# Mutating a nanobody against the sulfur reduction protein DsrE

The target was DsrE, a small sulfur reduction protein from Chloroflexota. The site combined a largely hydrophobic helical surface with a neighbouring C-terminal strand, whose backbone was available for hydrogen bonding.

Target sequence: MESVLMLINSAPSSVNTQRAGQLARTLHEQGQAVSLFLLQDGVLAALKDEAALRDLPREIACYALSEDLTLRGFTPLKVREQVQVANYTRLVALFDQHTRVIGAL

Starting nanobody: EVQLVESGGGLVQPGGSLRLSCAASGRWDSIYFVGWFRQAPGKGRELVASIWMSSGTIYYPDSVEGRFTISRDNAKRMVYLQMNSLRAEDTAVYYCAALARVSGIDYKLYWGQGTQVTVSS

Numbering is sequential along each chain and follows no antibody scheme. At the start, the nanobody's CDR3 ran along target residues Arg100 to Leu105, while its framework and CDRs together covered the target's Tyr88, Val92 and Phe95. All structures and outcomes here were computed, and none was verified by experiment.

## Trial 1: Y32D, R101P, D106G and L109E

These four mutations were predicted to make the starting design bind far more weakly. Binder Tyr32 and Arg101 had contacted target Leu105, Asp106 had formed a salt bridge with target Arg100, and Leu109 had rested against target Phe95. The variant could not be placed reliably, so its contacts are unknown. A carboxylate beside a phenyl ring was plausibly costly, but any of the mutations could have contributed.

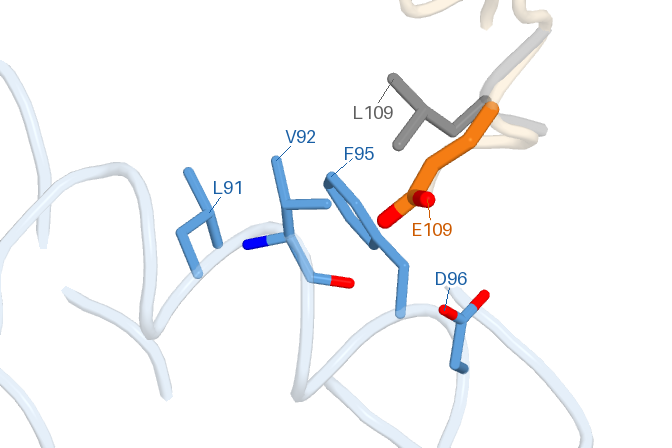
L109E overlaid on the earlier pose, with the old side chain gray, the new one orange, and target Leu91, Val92, Phe95 and Asp96 blue. Here and below, any dashes link polar atoms that lie close in one sampled model; the discussion ignores those that don't recur across predictions.

## Trial 2: I105L

I105L left predicted affinity about the same, and the starting design stayed. The binder side chain shifted from target Ile102 to Gly103 and Ala104, while its backbone still hydrogen-bonded to Gly103. One hydrophobic contact apparently substituted for another.

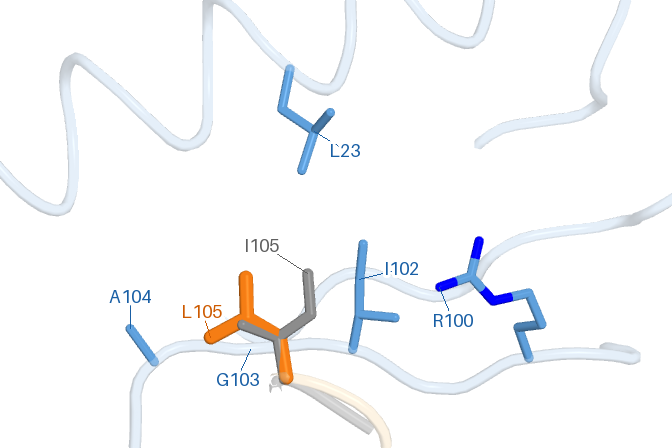
I105L beside target Ile102, Gly103 and Ala104.

## Trial 3: Y32G, S50A, D106P and Y107H

This combination gave a large predicted loss. It removed the binder's Tyr32 ring from target Leu105, eliminated the charge that paired with target Arg100, and replaced Tyr107, which had lain along the target strand. Binder Ser50 had only grazed target Tyr88. With no dependable structure for the variant, the damage could not be apportioned.

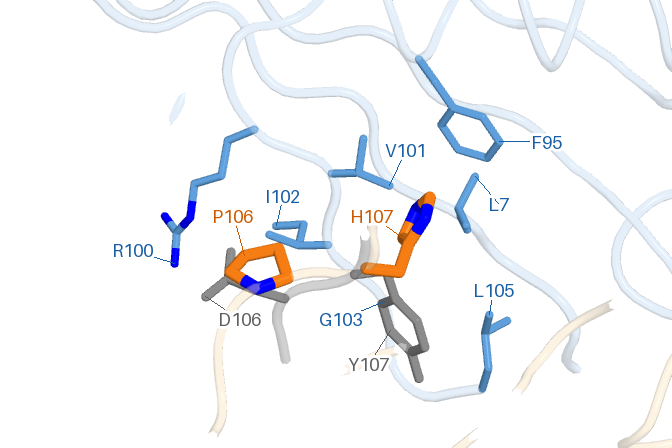
Y107H and D106P overlaid on the earlier pose, near target Arg100, Val101, Ile102 and Gly103.

## Trial 4: Y32F

Predicted binding hardly moved with Y32F, which was not kept. Phenylalanine met target Leu105 as tyrosine had, suggesting that the hydroxyl added little.

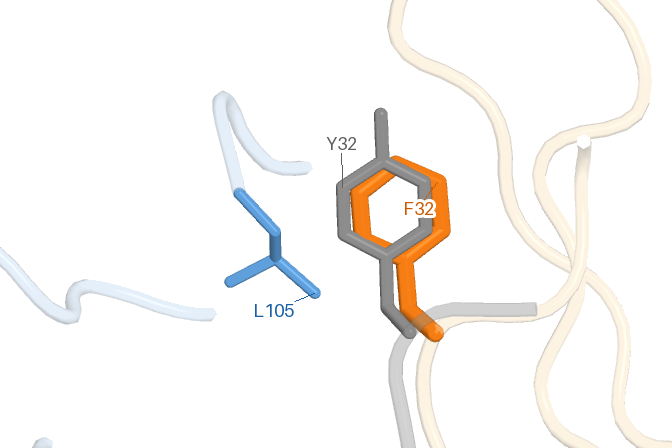
Y32F next to target Leu105.

## Trial 5: Y59L and Y107F

The pair was predicted to bind more tightly and became the best design so far. Binder Leu59 kept contact with target Glu67 but no longer reached Tyr88. Binder Phe107 retained the backbone hydrogen bond to target Val101 and the packing against Ile102 and Gly103. It gave up packing against target Val101 and Leu105, along with a hydrogen bond to the latter.

Those losses do not explain a gain. Perhaps partly burying the hydroxyl at 107 had cost more than it returned, although neither mutation was tested alone.

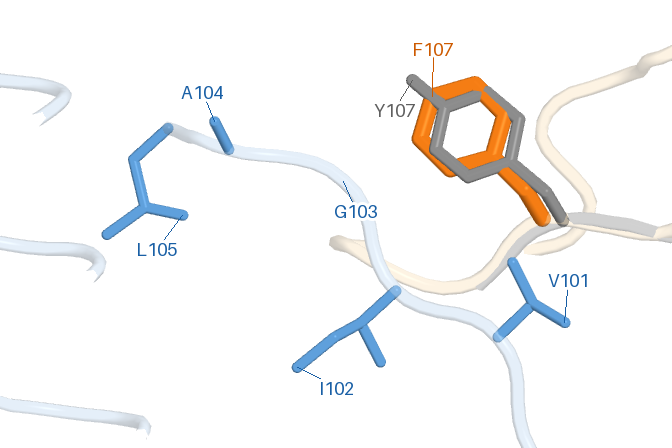
Y107F along target residues Val101 to Leu105.

## Trial 6: V102T

V102T made no appreciable difference to predicted affinity and was left behind. Neither side chain at this CDR3 position made lasting contact with the target, so the added hydroxyl probably had little to affect.

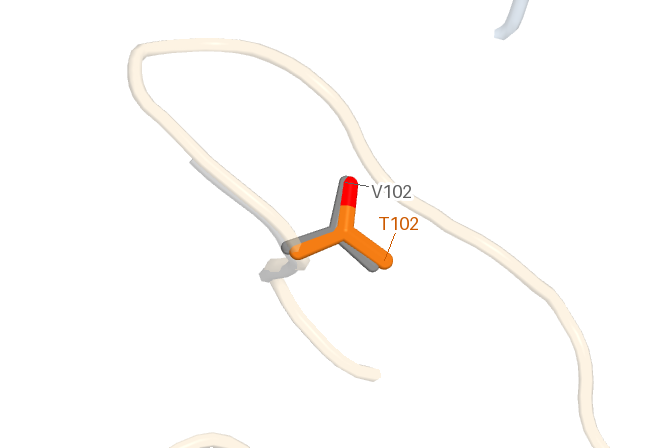
V102T, with no target residue close enough to draw.

## Trial 7: W52T and D106Y

By the model, this double mutant was much less likely to bind. Binder Trp52 had covered target Leu39 and Gln40, whereas threonine merely brushed target Tyr88. Binder Tyr106 traded the salt bridge with target Arg100 for packing against Ile102. Elsewhere, binder Arg45 lost a backbone hydrogen bond to target Thr89, and Leu109 picked up target Val92. The new contacts apparently could not replace a large ring and a charge pair lost together.

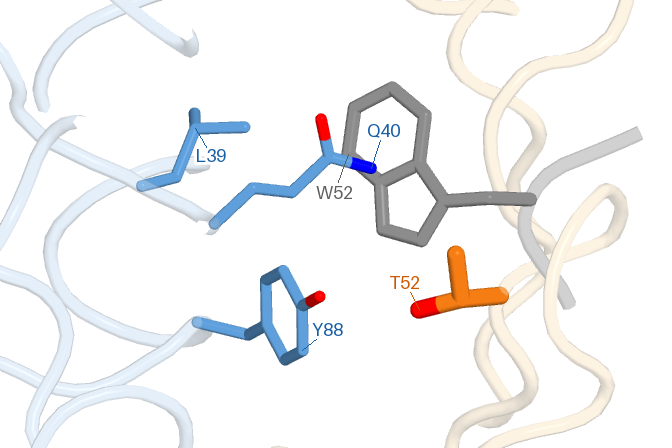
W52T with target Leu39, Gln40 and Tyr88.

## Trial 8: F33H, L59Y, L99R and L109I

Predicted affinity was far lower with these mutations, and no trustworthy binding mode emerged. Previously, binder Phe33 had touched target Tyr88, Leu59 had touched target Glu67, and Leu99 and Leu109 had shared target Phe95, with Leu99 also reaching target Leu7. Putting arginine into that hydrophobic patch is the obvious suspect, though it was not isolated.

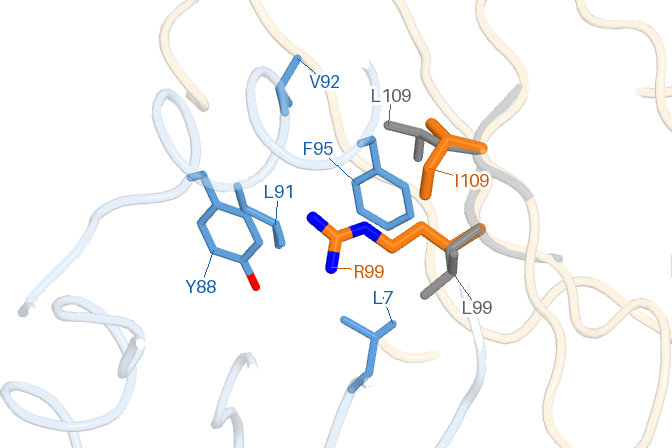
L99R and L109I overlaid on the earlier pose, near target Leu7, Val92 and Phe95.

## Trial 9: D29S, L59Y, I105L and F107L

Together these produced a predicted gain, and all four entered the best design so far. Binder Leu107 kept phenylalanine's contacts and added packing against target Leu7, Val101 and Leu105. The binder's own Leu105 touched target Ala104 as well as Ile102. The restored Tyr59 still met target Glu67, and binder position 29 made no persistent contact before or after.

Since I105L alone had been neutral earlier, a better fit of branched leucine at 107 is a reasonable inference, but the credit belongs to the set.

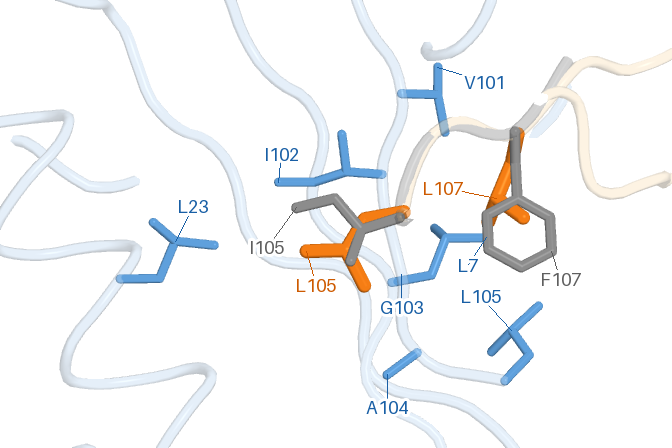
F107L and I105L against target Leu7 and residues Val101 to Leu105.

## Trial 10: Y32D, T57S, L105P and L107Y

This set was expected to hurt binding badly. Binder Asp32 scarcely reached target Leu105, and Pro105 lost target Ala104 while keeping the backbone bond to Gly103. Binder Tyr107 gained a hydrogen bond to the backbone of target Leu105 but stopped packing against Leu7, Val101 and Ile102. Binder Ser57 made no stable contact, and Asp106 added packing against target Arg100. Thinner hydrophobic coverage probably outweighed the additions.

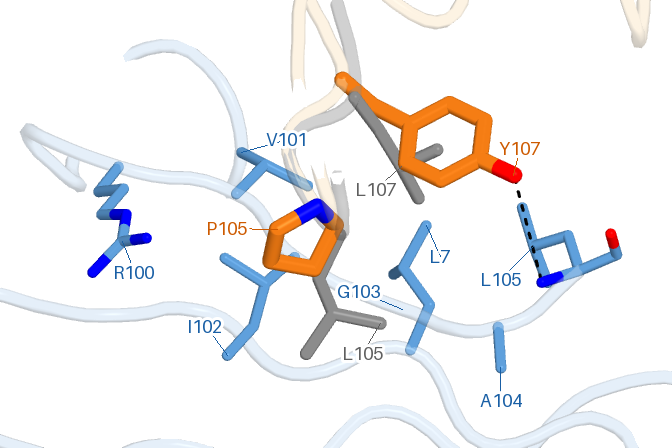
L107Y and L105P with target Leu7 and residues Arg100 to Leu105.

## Trial 11: Y32N, T57S, L105I and L107Y

The variant was predicted to bind more weakly than the best design so far. Binder Asn32 had little hold on target Leu105, Ile105 lost target Ala104, and Ser57 remained unengaged. Binder Tyr107 again gained its hydrogen bond but lost packing against target Leu7 and Val101, while Trp52 slipped off target Gln40. The loss was milder than in trial 10, suggesting that aspartate at 32, proline at 105, or both had carried an extra cost.

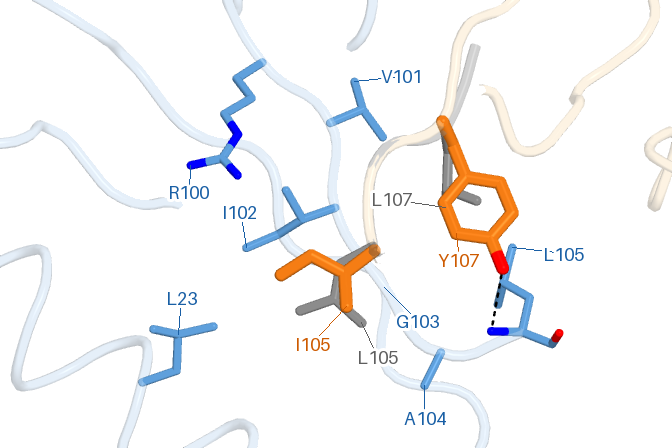
L107Y and L105I with target Leu23 and residues Arg100 to Leu105.

## Trial 12: V102T

On the newer background, V102T again left predicted binding essentially unchanged and was not adopted. Neither valine nor threonine engaged the target consistently.

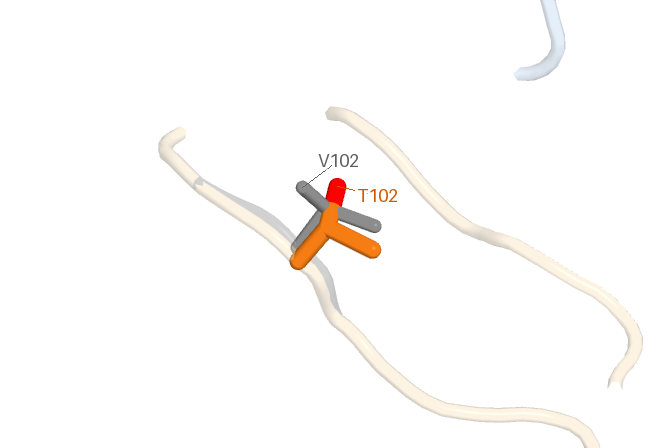
V102T, without any target residue near enough to show.

## Trial 13: L99I

L99I raised predicted affinity and was carried into the best design so far. Both isomers packed against target Phe95, so the contacts do not explain the difference. Isoleucine branches closer to the backbone and may have fitted more snugly or steadied the base of CDR3. Whatever the mechanism, this gain could be assigned to a single mutation.

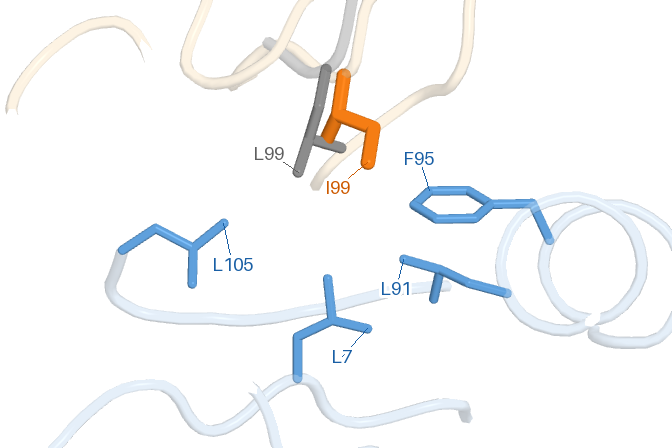
L99I among target Leu7, Leu91, Phe95 and Leu105.

## Trial 14: I58T, L105I, L107Y and L109Y

A large predicted loss followed these mutations. Binder position 58 stayed out of steady contact, and Ile105 lost target Ala104. Binder Tyr107 gave up packing against target Val101 but added contact with Gly103 and its usual hydrogen bond. Binder Tyr109 kept target Val92 and Phe95, yet framework Phe37 lost Val92. The larger rings may have crowded the interface, though the contact changes alone look modest for such a drop.

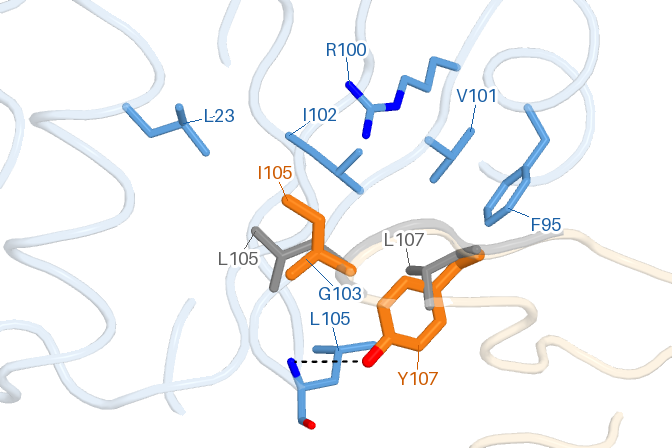
L107Y and L105I near target Phe95, Val101, Ile102 and Gly103.

## Trial 15: Y32I and T57E

The pair was expected neither to help nor to hurt binding, and was not retained. Binder Ile32 still packed against target Leu105, whose backbone regained a hydrogen bond from binder Arg101. Binder Glu57 formed a hydrogen bond to target Gln40 and a salt bridge with Arg72, but also approached target Asp68. Repulsion and the cost of shedding water may have cancelled the new bonds, or the two mutations may have offset each other.

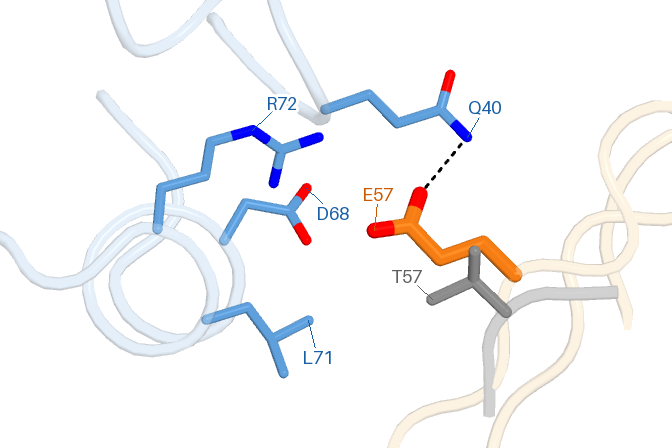
T57E with target Gln40, Asp68, Leu71 and Arg72.

## Trial 16: Y59L, L105Y, L107H and K108H

Predicted affinity fell with this set. Binder Leu59 kept target Glu67, position 108 still only skimmed target Phe95, and Tyr105 shifted from target Ile102 toward Gly103. Binder His107 kept leucine's contacts and added target Phe95 and Gly103, including a hydrogen bond to the latter. Binder Arg101 also bonded to the backbone of target Leu105. The extra contacts may have failed to pay for burying a polar imidazole, although Tyr105 is another candidate.

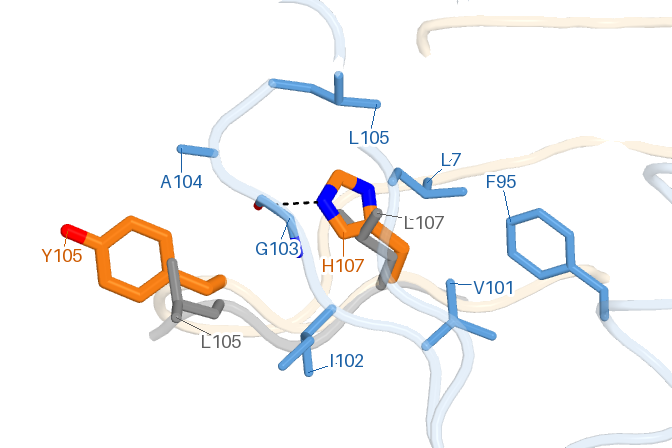
L107H and L105Y with target Leu7, Phe95 and residues Val101 to Leu105.

## Trial 17: L105Y and L109T

These two mutations made binding less likely, by the model. Binder Tyr105 kept its backbone bond but again left target Ile102. The smaller, more polar Thr109 held target Phe95 and lost Val92. Binder Leu107 gained contact with target Phe95, apparently too little to compensate.

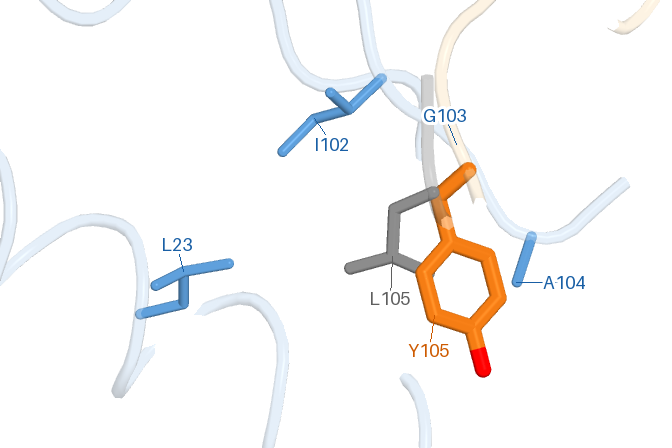
L105Y beside target Leu23, Ile102, Gly103 and Ala104.

## Trial 18: L107P

L107P alone was predicted to weaken binding sharply. Proline still packed against target Leu7, Val101 and Ile102, and reached Phe95, but the backbone hydrogen bond to Val101 disappeared. Binder Leu105 also lost its bond to target Gly103 and its packing against Ile102 and Ala104. Proline lacks an amide hydrogen and restricts the backbone, so it probably disrupted the pairing of CDR3 with the target strand.

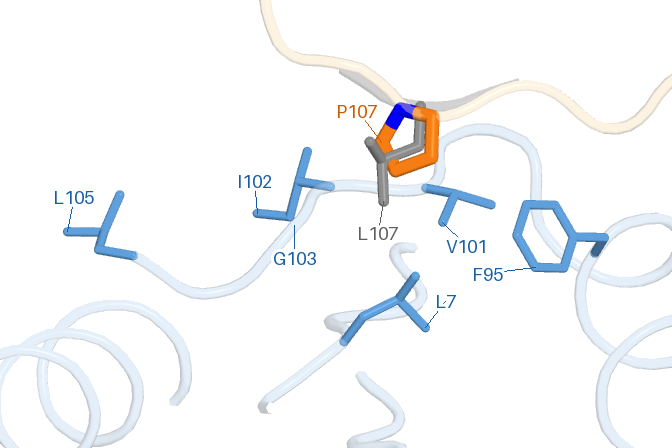
L107P with target Leu7, Phe95, Val101, Ile102 and Gly103.

## The final design

The overall best was the design from trial 13, predicted to bind far more tightly than the start, with a confidently modelled interface. It carried D29S, L99I, I105L and Y107L, position 59 having returned to tyrosine.

Final sequence: EVQLVESGGGLVQPGGSLRLSCAASGRWSSIYFVGWFRQAPGKGRELVASIWMSSGTIYYPDSVEGRFTISRDNAKRMVYLQMNSLRAEDTAVYYCAAIARVSGLDLKLYWGQGTQVTVSS

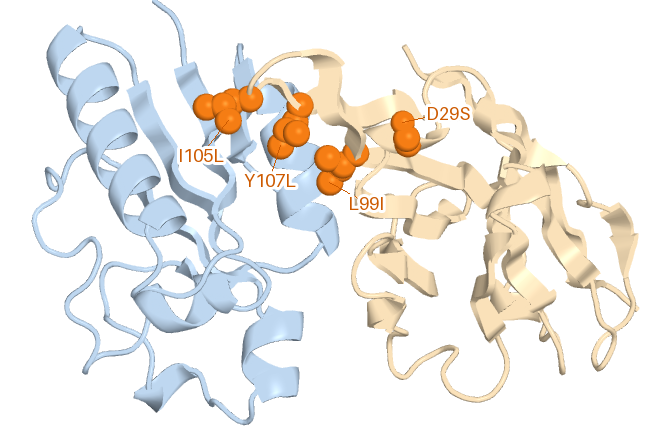
The final complex, with the target pale blue, the binder pale orange and side chains that differ from the start as orange spheres.

## What this target wants from a binder

The predictions favor a CDR3 that pairs with the target's C-terminal strand, with backbone hydrogen bonds from binder positions 105 and 107 to target Gly103 and Val101, respectively. They favor aliphatic side chains around that pairing: leucine at 107, leucine or isoleucine at 105, isoleucine at 99 against target Phe95, and leucine at 109 against target Val92 and Phe95.

The favored designs also kept binder Asp106 opposite target Arg100, Trp52 against target Leu39, and a hydrophobic residue at 32 against target Leu105. Binder Phe33 and Leu47 covered target Tyr88, while Phe37 and Trp111 covered target Val92, although the framework positions were never varied.

The clearest thing to avoid is proline at binder position 107. Evidence from combined mutations also argues against tyrosine or histidine there, tyrosine at 105, charge at 99 or 109, small or polar replacements at 32, and losing Trp52 or Asp106. Added hydrogen bonds did not reliably improve predicted binding, which seemed to depend more on intact strand pairing and well-fitted hydrophobic side chains.